Designing a nanobody against an EthD domain-containing protein

The target was an EthD domain-containing protein from Pleosporales.

Target sequence: MLPLFTVLIFGFRAANITHAEYKDHYDNVHVPLAKSIAGSAWPISHTRHYYGGNASLAAISAPMEWDSMAVLTFKDETHAFKFNYILGLPEAAARIHGDEKHFMAEGSPKMVVIGTDTSITKA

Starting nanobody, numbered sequentially along the chain: EVQLVESGGGLVQPGGSLRLSCTASGMTFSPYLMGWYRQAPGNQRELAATIYNDGDTLYADSVKGRFTISRDKNTVYLQMNSLKPEDTAVYYCHLYTYTRSSGFKSYWGQGTQVTVSS

A model of the two together, with the target as the first chain:
């Protein structure tokens, strides 16, 4: 079993919108836009985790600066490269950055390449 | 030093064909992609076709079905069929690779002129 290629994207909410508005725009506007641009280069999965949920146990969370953490998994490094390259083309990037202005803070998002250096311990 | 040598441009009538070629040398690692961008007078440089290191391809909508990109090691070819006047441009060979000195970077050829005119 070959490990999937993992990339993380940390998002920071714009000052003038709520957590609910941030999540709604990201899920229903931004991701569909990015998916349409990426086409066949879209990751195997694009999972968004939103900080500051309403669970009682959330009270033990350390304070964090990010509002969302997306986990993107790809078949391999070439698949991740294609995704990044296509979204970085001038016209594509303009559309992506234009939409980010509606819900993300300046300097957001931040991408972290993990790659395949991933370990798992199961129950 | 990465070097790109292009050939195959020229003057052709509408409906005609041309085949561009480009050979790359001086890379430390195999390029992630090679391809062709084009720039018409007064316009920005735009993607025409790209081929990735796994053989997958990407075409601009304006050339789909008419242009075919292919790759043999460090040489990339662009077969351009059914050429139209709007295909007139300088065509630049492009590659994207890693180097120790610059990290990930695009490299560009000097360009070859393609003119489609009656």
């Amino acid at each position: 079993m070959l490990p999937l290629f993992t990339v993380l994207i940390f998002g920071f909410r714009a000052a003038n919108i709520t957590h609910a508005e941030y999540k709604d725009h990201y899920d229903n506007v931004h991701v569909p836009l990015a998916k349409s641009i990426a086409g066949s280069a879209w990751p195997i999965s694009h999972t968004r985790h939103y900080y500051g949920g309403n669970a009682s146990l959330a009270a033990i969370s350390a304070p964090m600066e990010w509002d969302s953490m997306a986990v993107l998994t790809f078949k391999d490094e070439t698949h991740a490269f294609k995704f990044n390259y296509i979204l970085g083309l001038p016209e594509a990037a303009a559309r992506i950055h234009g939409d980010e202005k509606h819900f993300m803070a300046e300097g957001s998002p931040k991408m972290v390449v993990i790659g395949t250096d991933t370990s798992i311990t199961k129950a | 030093e990465v070097q790109l040598v292009e050939s195959g441009g020229g003057l052709v009538q509408p409906g005609g064909s041309l085949r561009l070629s480009c050979t790359a040398s001086g890379m430390t690692f195999s390029p992630y992609l090679m391809g062709w961008y084009r720039q018409a007078p007064g316009n920005q440089r735009e993607l025409a076709a790209t081929i990735y290191n796994d053989g997958d391809t990407l075409y601009a909508d304006s050339v789909k079905g008419r242009f075919t990109i292919s790759r043999d090691k460090n040489t990339v070819y662009l077969q351009m069929n059914s050429l139209k006047p709007e295909d007139t441009a300088v065509y630049y060979c492009h590659l994207y690779t890693y180097t120790r000195s610059s990290g990930f970077k695009s490299y560009w050829g000097q360009g070859t002129q393609v003119t489609v005119s009656s």

Nothing was tested at the bench: all structures and effects on binding were computed.

The first design made the substitutions Y32W/L58I, in CDR1 and CDR2 of the binder. The starting nanobody had no reliable placement on the target, so neither old residue had known partners. Basically, Y32W/L58I pushed predicted binding downward. The variant could not be placed either, leaving no contacts to explain the decline. The starting sequence remained the reference, the best design so far.

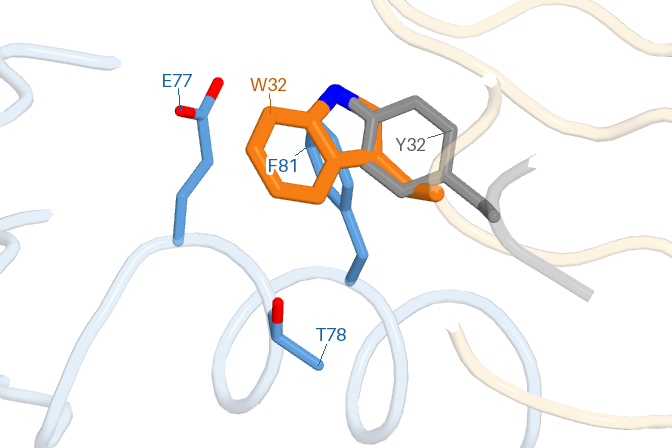
Binder substitution Y32W near target E77, T78 and F81, with the old side chain gray, the new one orange and target residues blue. Each close-up shows one of several predicted models, with close polar atoms joined by dashes; the text follows the consensus of the predictions, so the two can differ.

The next design combined Y32W with Y52F in CDR2, again at positions without established contacts. There was reason to expect that Y32W/Y52F made binding stronger, and it became the reference. The binder now settled against a target helix, with W32 lying on E77 and F81, and F52 on F81, K82 and Y85. Phenylalanine lacks tyrosine's hydroxyl, which may have suited a patch made of two rings and the hydrocarbon stem of a lysine. Y32W had also been in the previous design, so it was not a guarantee of improvement.

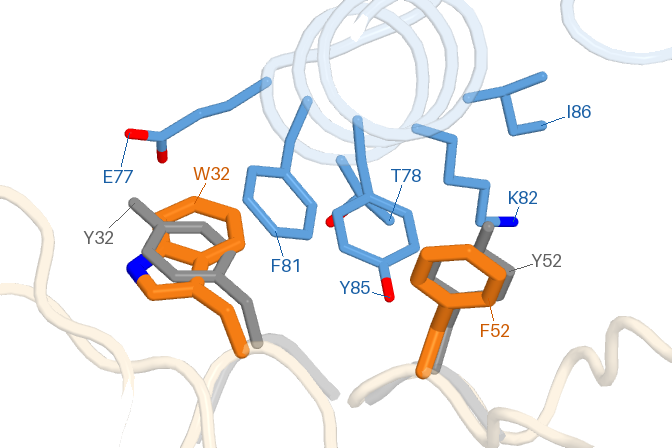
Binder substitutions Y52F and Y32W beside target E77, T78, F81, K82, Y85 and I86.

W32T/L58R replaced the tryptophan that rested on target E77 and F81, and a leucine that grazed target I86 and L89. The pair left the nanobody a far weaker binder in the prediction and was discarded. No dependable binding position remained. Threonine probably covered too little of F81, while arginine may have brought an unwelcome charge near two hydrophobic side chains.

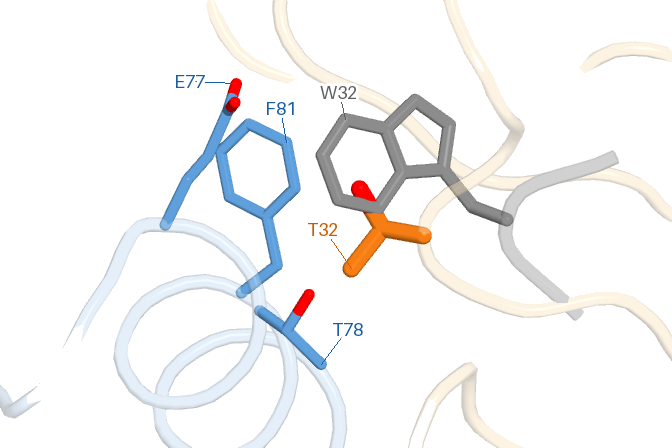
Binder substitution W32T beside target E77, T78 and F81.

F52Y/T57I changed two CDR2 residues. F52 had been nestled against target F81, K82 and Y85, whereas T57 had no lasting contact. Per the calculations, F52Y/T57I appeared to compromise binding severely, and the reference stood. The binder again lacked a clear placement, as in both earlier sequences with Y52. This suggested that the hydroxyl was poorly accommodated, although T57I could have contributed.

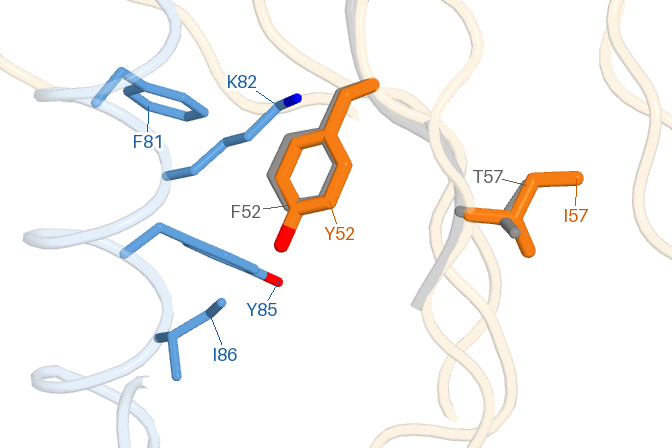
Binder substitutions F52Y and T57I near target F81, K82, Y85 and I86.

W32I/N53L/D54E/D56N altered the tryptophan on target E77 and F81 along with three polar CDR2 residues. N53 had brushed target T78, D54 had leaned on T78, and both D54 and D56 had formed salt bridges with target K82. Per the model, the set probably impaired recognition of the target greatly, and it was dropped. The complex became undefined. Removing one negative charge and moving the other out on a longer side chain may have disrupted the pairing with K82, but the lost ring at 32 was also a plausible cause.

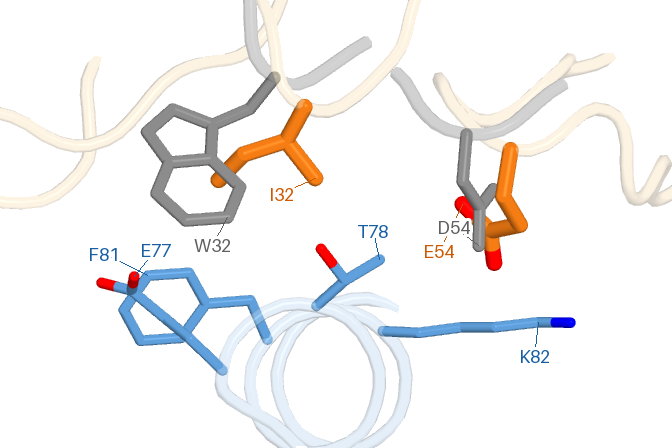
Binder substitutions W32I and D54E beside target E77, T78, F81 and K82.

The binder was next altered by W32S/F52E, at two rings that shared target F81 and between them also reached E77, K82 and Y85. Its predicted grip was thereby loosened drastically, so the reference was kept. No convincing arrangement emerged. Glutamate might in principle pair with K82, but small or charged side chains were probably poor replacements for broad nonpolar surfaces around F81.

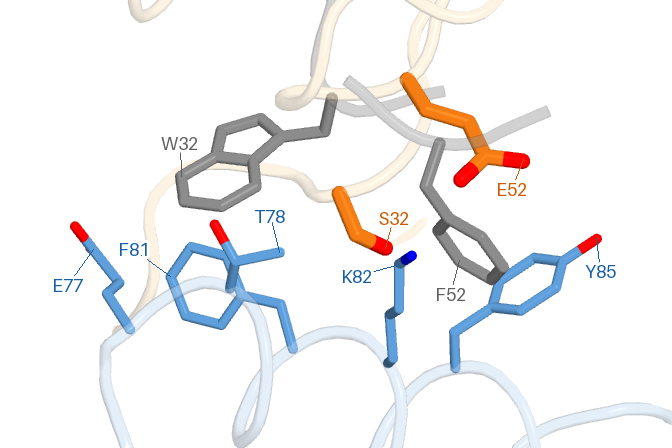
Binder substitutions F52E and W32S beside target E77, T78, F81, K82 and Y85.

S30G/W32Y/N53S/Y98F spanned all three CDRs. W32 had lain on target E77 and F81 and N53 had grazed T78, while S30 and Y98 made no regular contact. Basically, the combination pushed computed binding downward and was not retained. The complex nevertheless held together. Y32 covered the same residues and hydrogen-bonded to E77, S53 still skimmed T78, and binder T50 gained a hydrogen bond to target Y85. G30 and F98 stayed out of steady contact. Tyrosine thus seemed adequate at 32 to preserve the placement, and the contacts did not explain the decline.

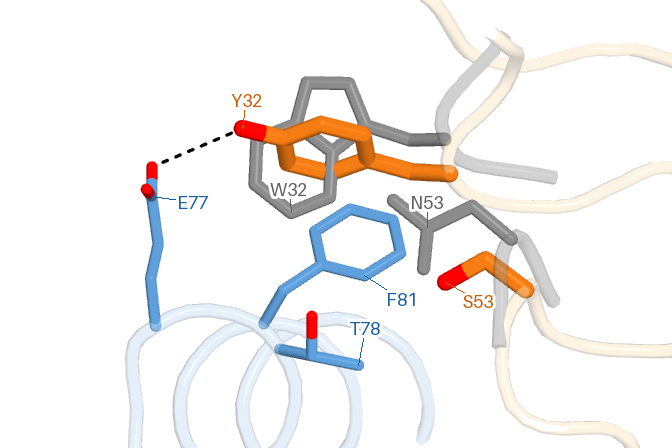
Binder substitutions W32Y and N53S beside target E77, T78 and F81.

F52V/Y96N exchanged the ring against target F81, K82 and Y85, and a CDR3 tyrosine that also pressed on F81. There was reason to expect that this made binding much weaker, and the reference was unchanged. The variant had no trustworthy position on the target. Both replacements were smaller and may have been unable to fill the space around F81.

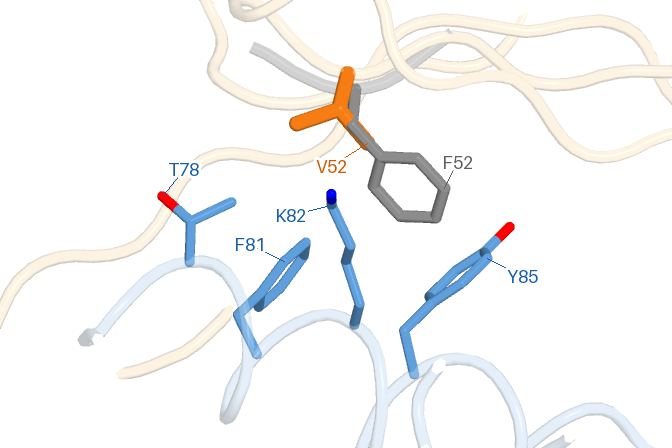
Binder substitution F52V near target T78, F81, K82 and Y85, with the variant laid onto the earlier design's pose.

W32M/D54Y changed the tryptophan on target E77 and F81, and the aspartate that touched T78 and paired with K82. It left the nanobody a much weaker binder by prediction and was set aside. Its placement became uncertain. Methionine is hydrophobic but has no flat face, and tyrosine cannot form a salt bridge, so either substitution could have been responsible.

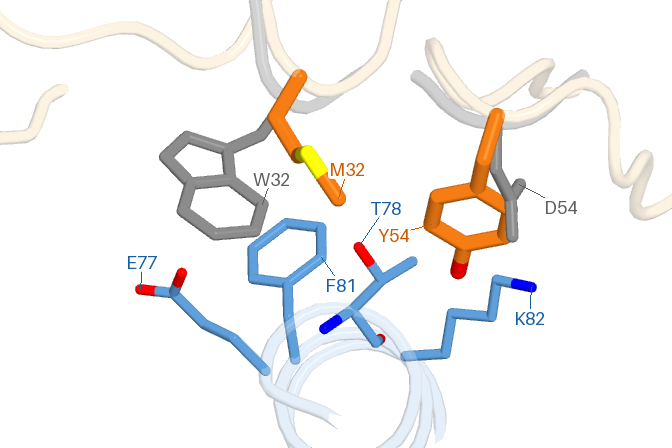
Binder substitutions W32M and D54Y near target E77, T78, F81 and K82, with the variant laid onto the earlier design's pose.

T50S/F52W involved a CDR2 threonine in light contact with target Y85 and the phenylalanine against F81, K82 and Y85. Per the simulation, the pair appeared to compromise binding heavily, and it was not carried forward. No stable placement was found. If position 52 was the cause, aromatic character was not enough there, and the larger indole may have been too bulky.

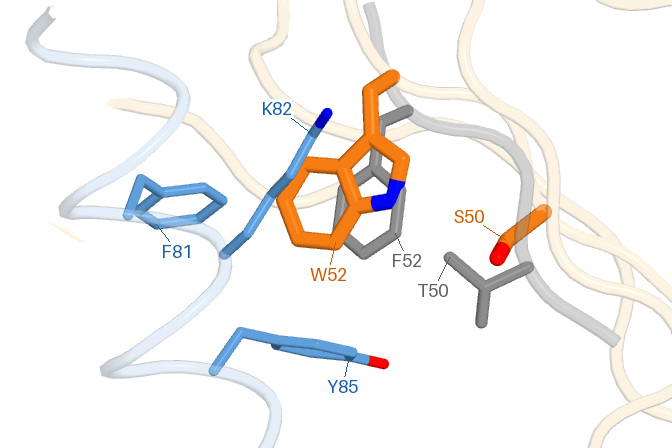
Binder substitutions F52W and T50S beside target F81, K82 and Y85.

L33I/F52V changed two residues that both sat against target F81 and Y85, with F52 also reaching K82. Per the model, it probably impaired recognition sharply, and the reference stayed. The binder could not be positioned with confidence. Both designs containing F52V had now behaved this way, which pointed toward the missing ring, though valine was never tried alone.

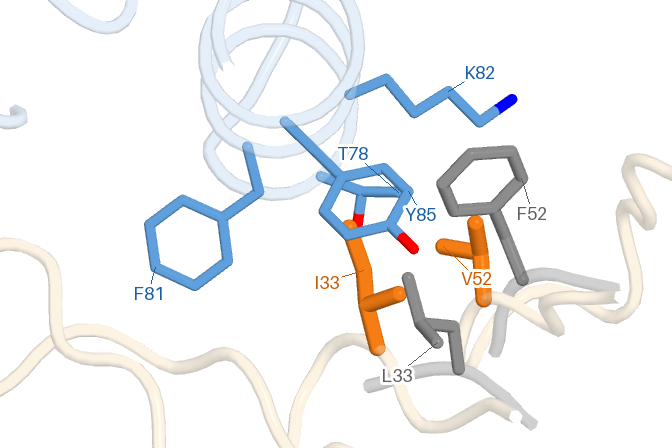
Binder substitutions F52V and L33I beside target T78, F81, K82 and Y85.

The binder was then altered by L58P/Y96H, at the leucine skimming target I86 and L89 and the tyrosine on F81. Its modelled grip was thereby loosened greatly, and the pair was rejected. The binding arrangement was lost. Proline may have distorted the backbone at the end of CDR2, and histidine, like asparagine before it, may have been too short at 96.

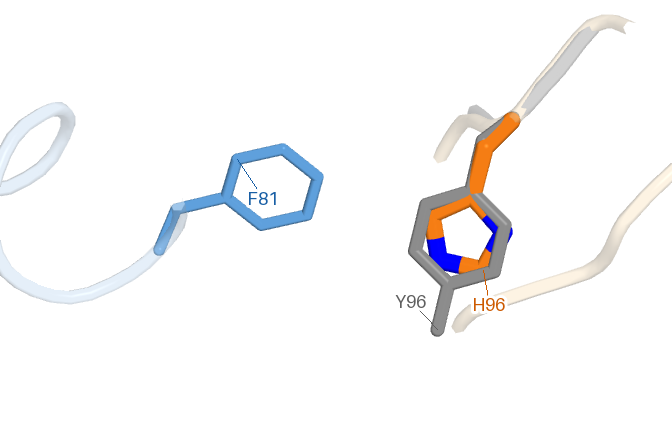
Binder substitution Y96H near target F81, with the variant laid onto the earlier design's pose.

L33S/T97H replaced the CDR1 leucine on target F81 and Y85, and a CDR3 threonine with no consistent partner. Basically, L33S/T97H pushed predicted binding upward, and it became the reference. S33 only brushed F81 and Y85, and H97 made no steady contact, but binder T50, L58 and Y96 now all packed against Y85. The smaller residue at 33 may have let that target ring settle among its neighbours, although an indirect effect of H97 could not be excluded.

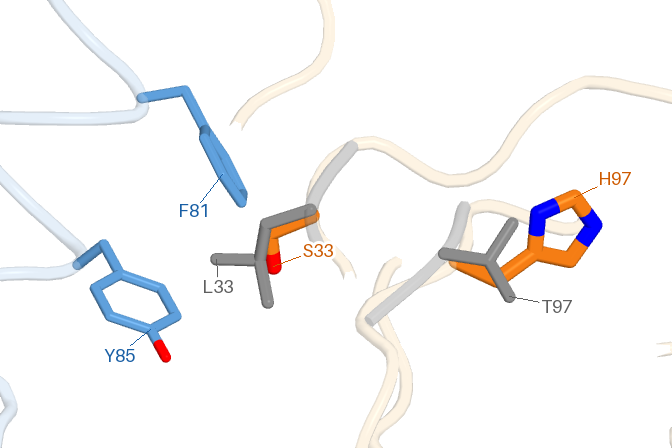
Binder substitutions L33S and T97H near target F81 and Y85.

N53R/F104Y changed an asparagine that by now hydrogen-bonded to target T78, and a CDR3 phenylalanine lying on F81. There was reason to expect that the pair made binding weaker, so it was not kept. Y104 maintained the contact with F81, but R53 merely grazed T78. The lost hydrogen bond was a likely cause, and a positive charge near target K82 may have added to it.

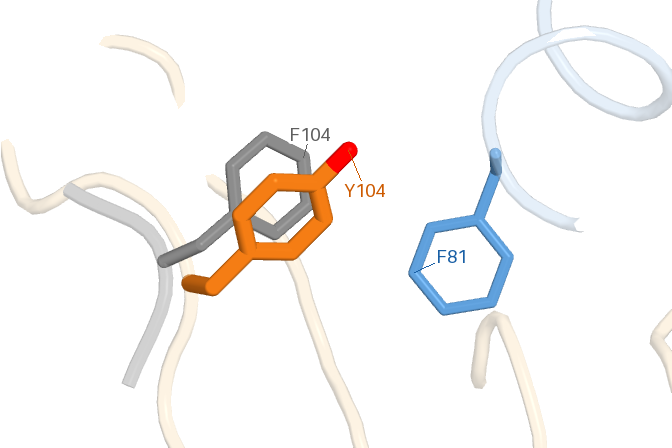
Binder substitution F104Y beside target F81.

S30G/Y98F altered two residues that had no persistent contact with the target. It left the nanobody a stronger binder in the model and became the reference. G30 still had no regular partner, but F98 now lay against target F81, and binder R100 gained a salt bridge with E77. Removing the hydroxyl may have helped CDR3 approach the helix. Both substitutions had appeared in an earlier, poorer design, so the accompanying changes at 32 and 53, or the different background, probably mattered.

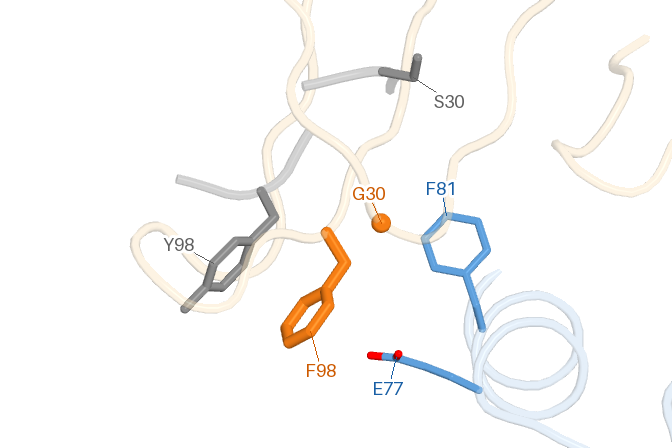
Binder substitutions Y98F and S30G near target E77 and F81.

M34L/Y96R/R100H/F104Y changed one CDR1 and three CDR3 residues. M34 had no steady contact, Y96 lay on target F81 and Y85, R100 paired with E77, and F104 touched F81. Per the calculations, the set appeared to boost binding, and it became the reference. L34 stayed out of contact, R96 covered both rings, H100 exchanged the salt bridge for a hydrogen bond to E77, and Y104 reached N84 as well as F81. Arginine's long stem and flat, charged tip can lie against aromatic rings, which may explain its tolerance where shorter residues had fared badly. No single substitution could be credited.

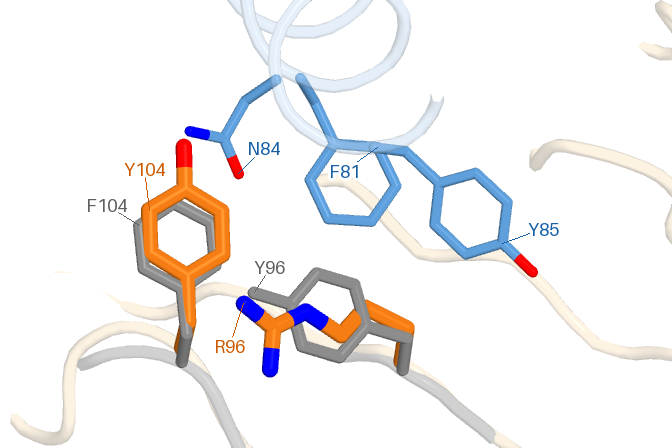
Binder substitutions Y96R and F104Y beside target F81, N84 and Y85.

This design was the best overall, with a confidently modelled interface and far better predicted binding than the start. It carried S30G/Y32W/L33S/M34L/Y52F/Y96R/T97H/Y98F/R100H/F104Y.

Final sequence: EVQLVESGGGLVQPGGSLRLSCTASGMTFGPWSLGWYRQAPGNQRELAATIFNDGDTLYADSVKGRFTISRDKNTVYLQMNSLKPEDTAVYYCHLRHFTHSSGYKSYWGQGTQVTVSS

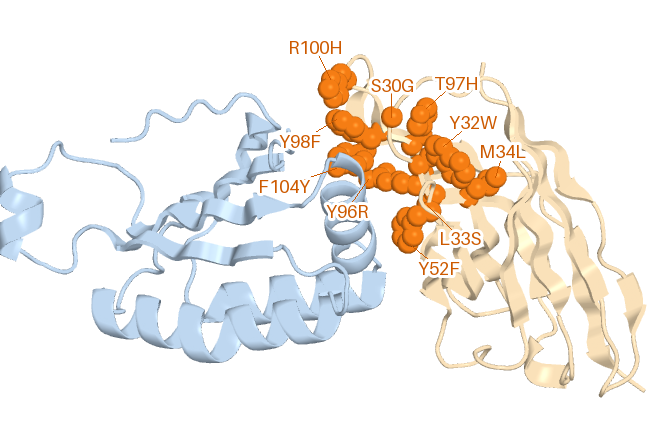
The whole final complex, with the target pale blue, the binder pale orange and side chains that differ from the start as orange spheres.

The predictions favored a binder that enclosed the helical residues F81 and Y85 of the target with rings and long or nonpolar side chains. Binder P31, F52, R96, F98 and Y104 surrounded F81. Binder T50, F52, L58 and R96 lay against Y85, which also hydrogen-bonded to framework Y37, while framework L47 covered the target's loop residue L89. Around this core, the favored polar partners were binder D54 and D56 for target K82, N53 for T78, and H100 for E77.

The predictions also favored phenylalanine specifically at binder position 52, a small residue at 33, and an aromatic one at 32, although W32 was not among the final design's main contacts. They argued against replacing F52, putting nonaromatic residues at 32, shortening 96, placing arginine or proline at 58, or disturbing the partners of target K82 and T78. Because every design changed several positions, these preferences remained inferences from combinations.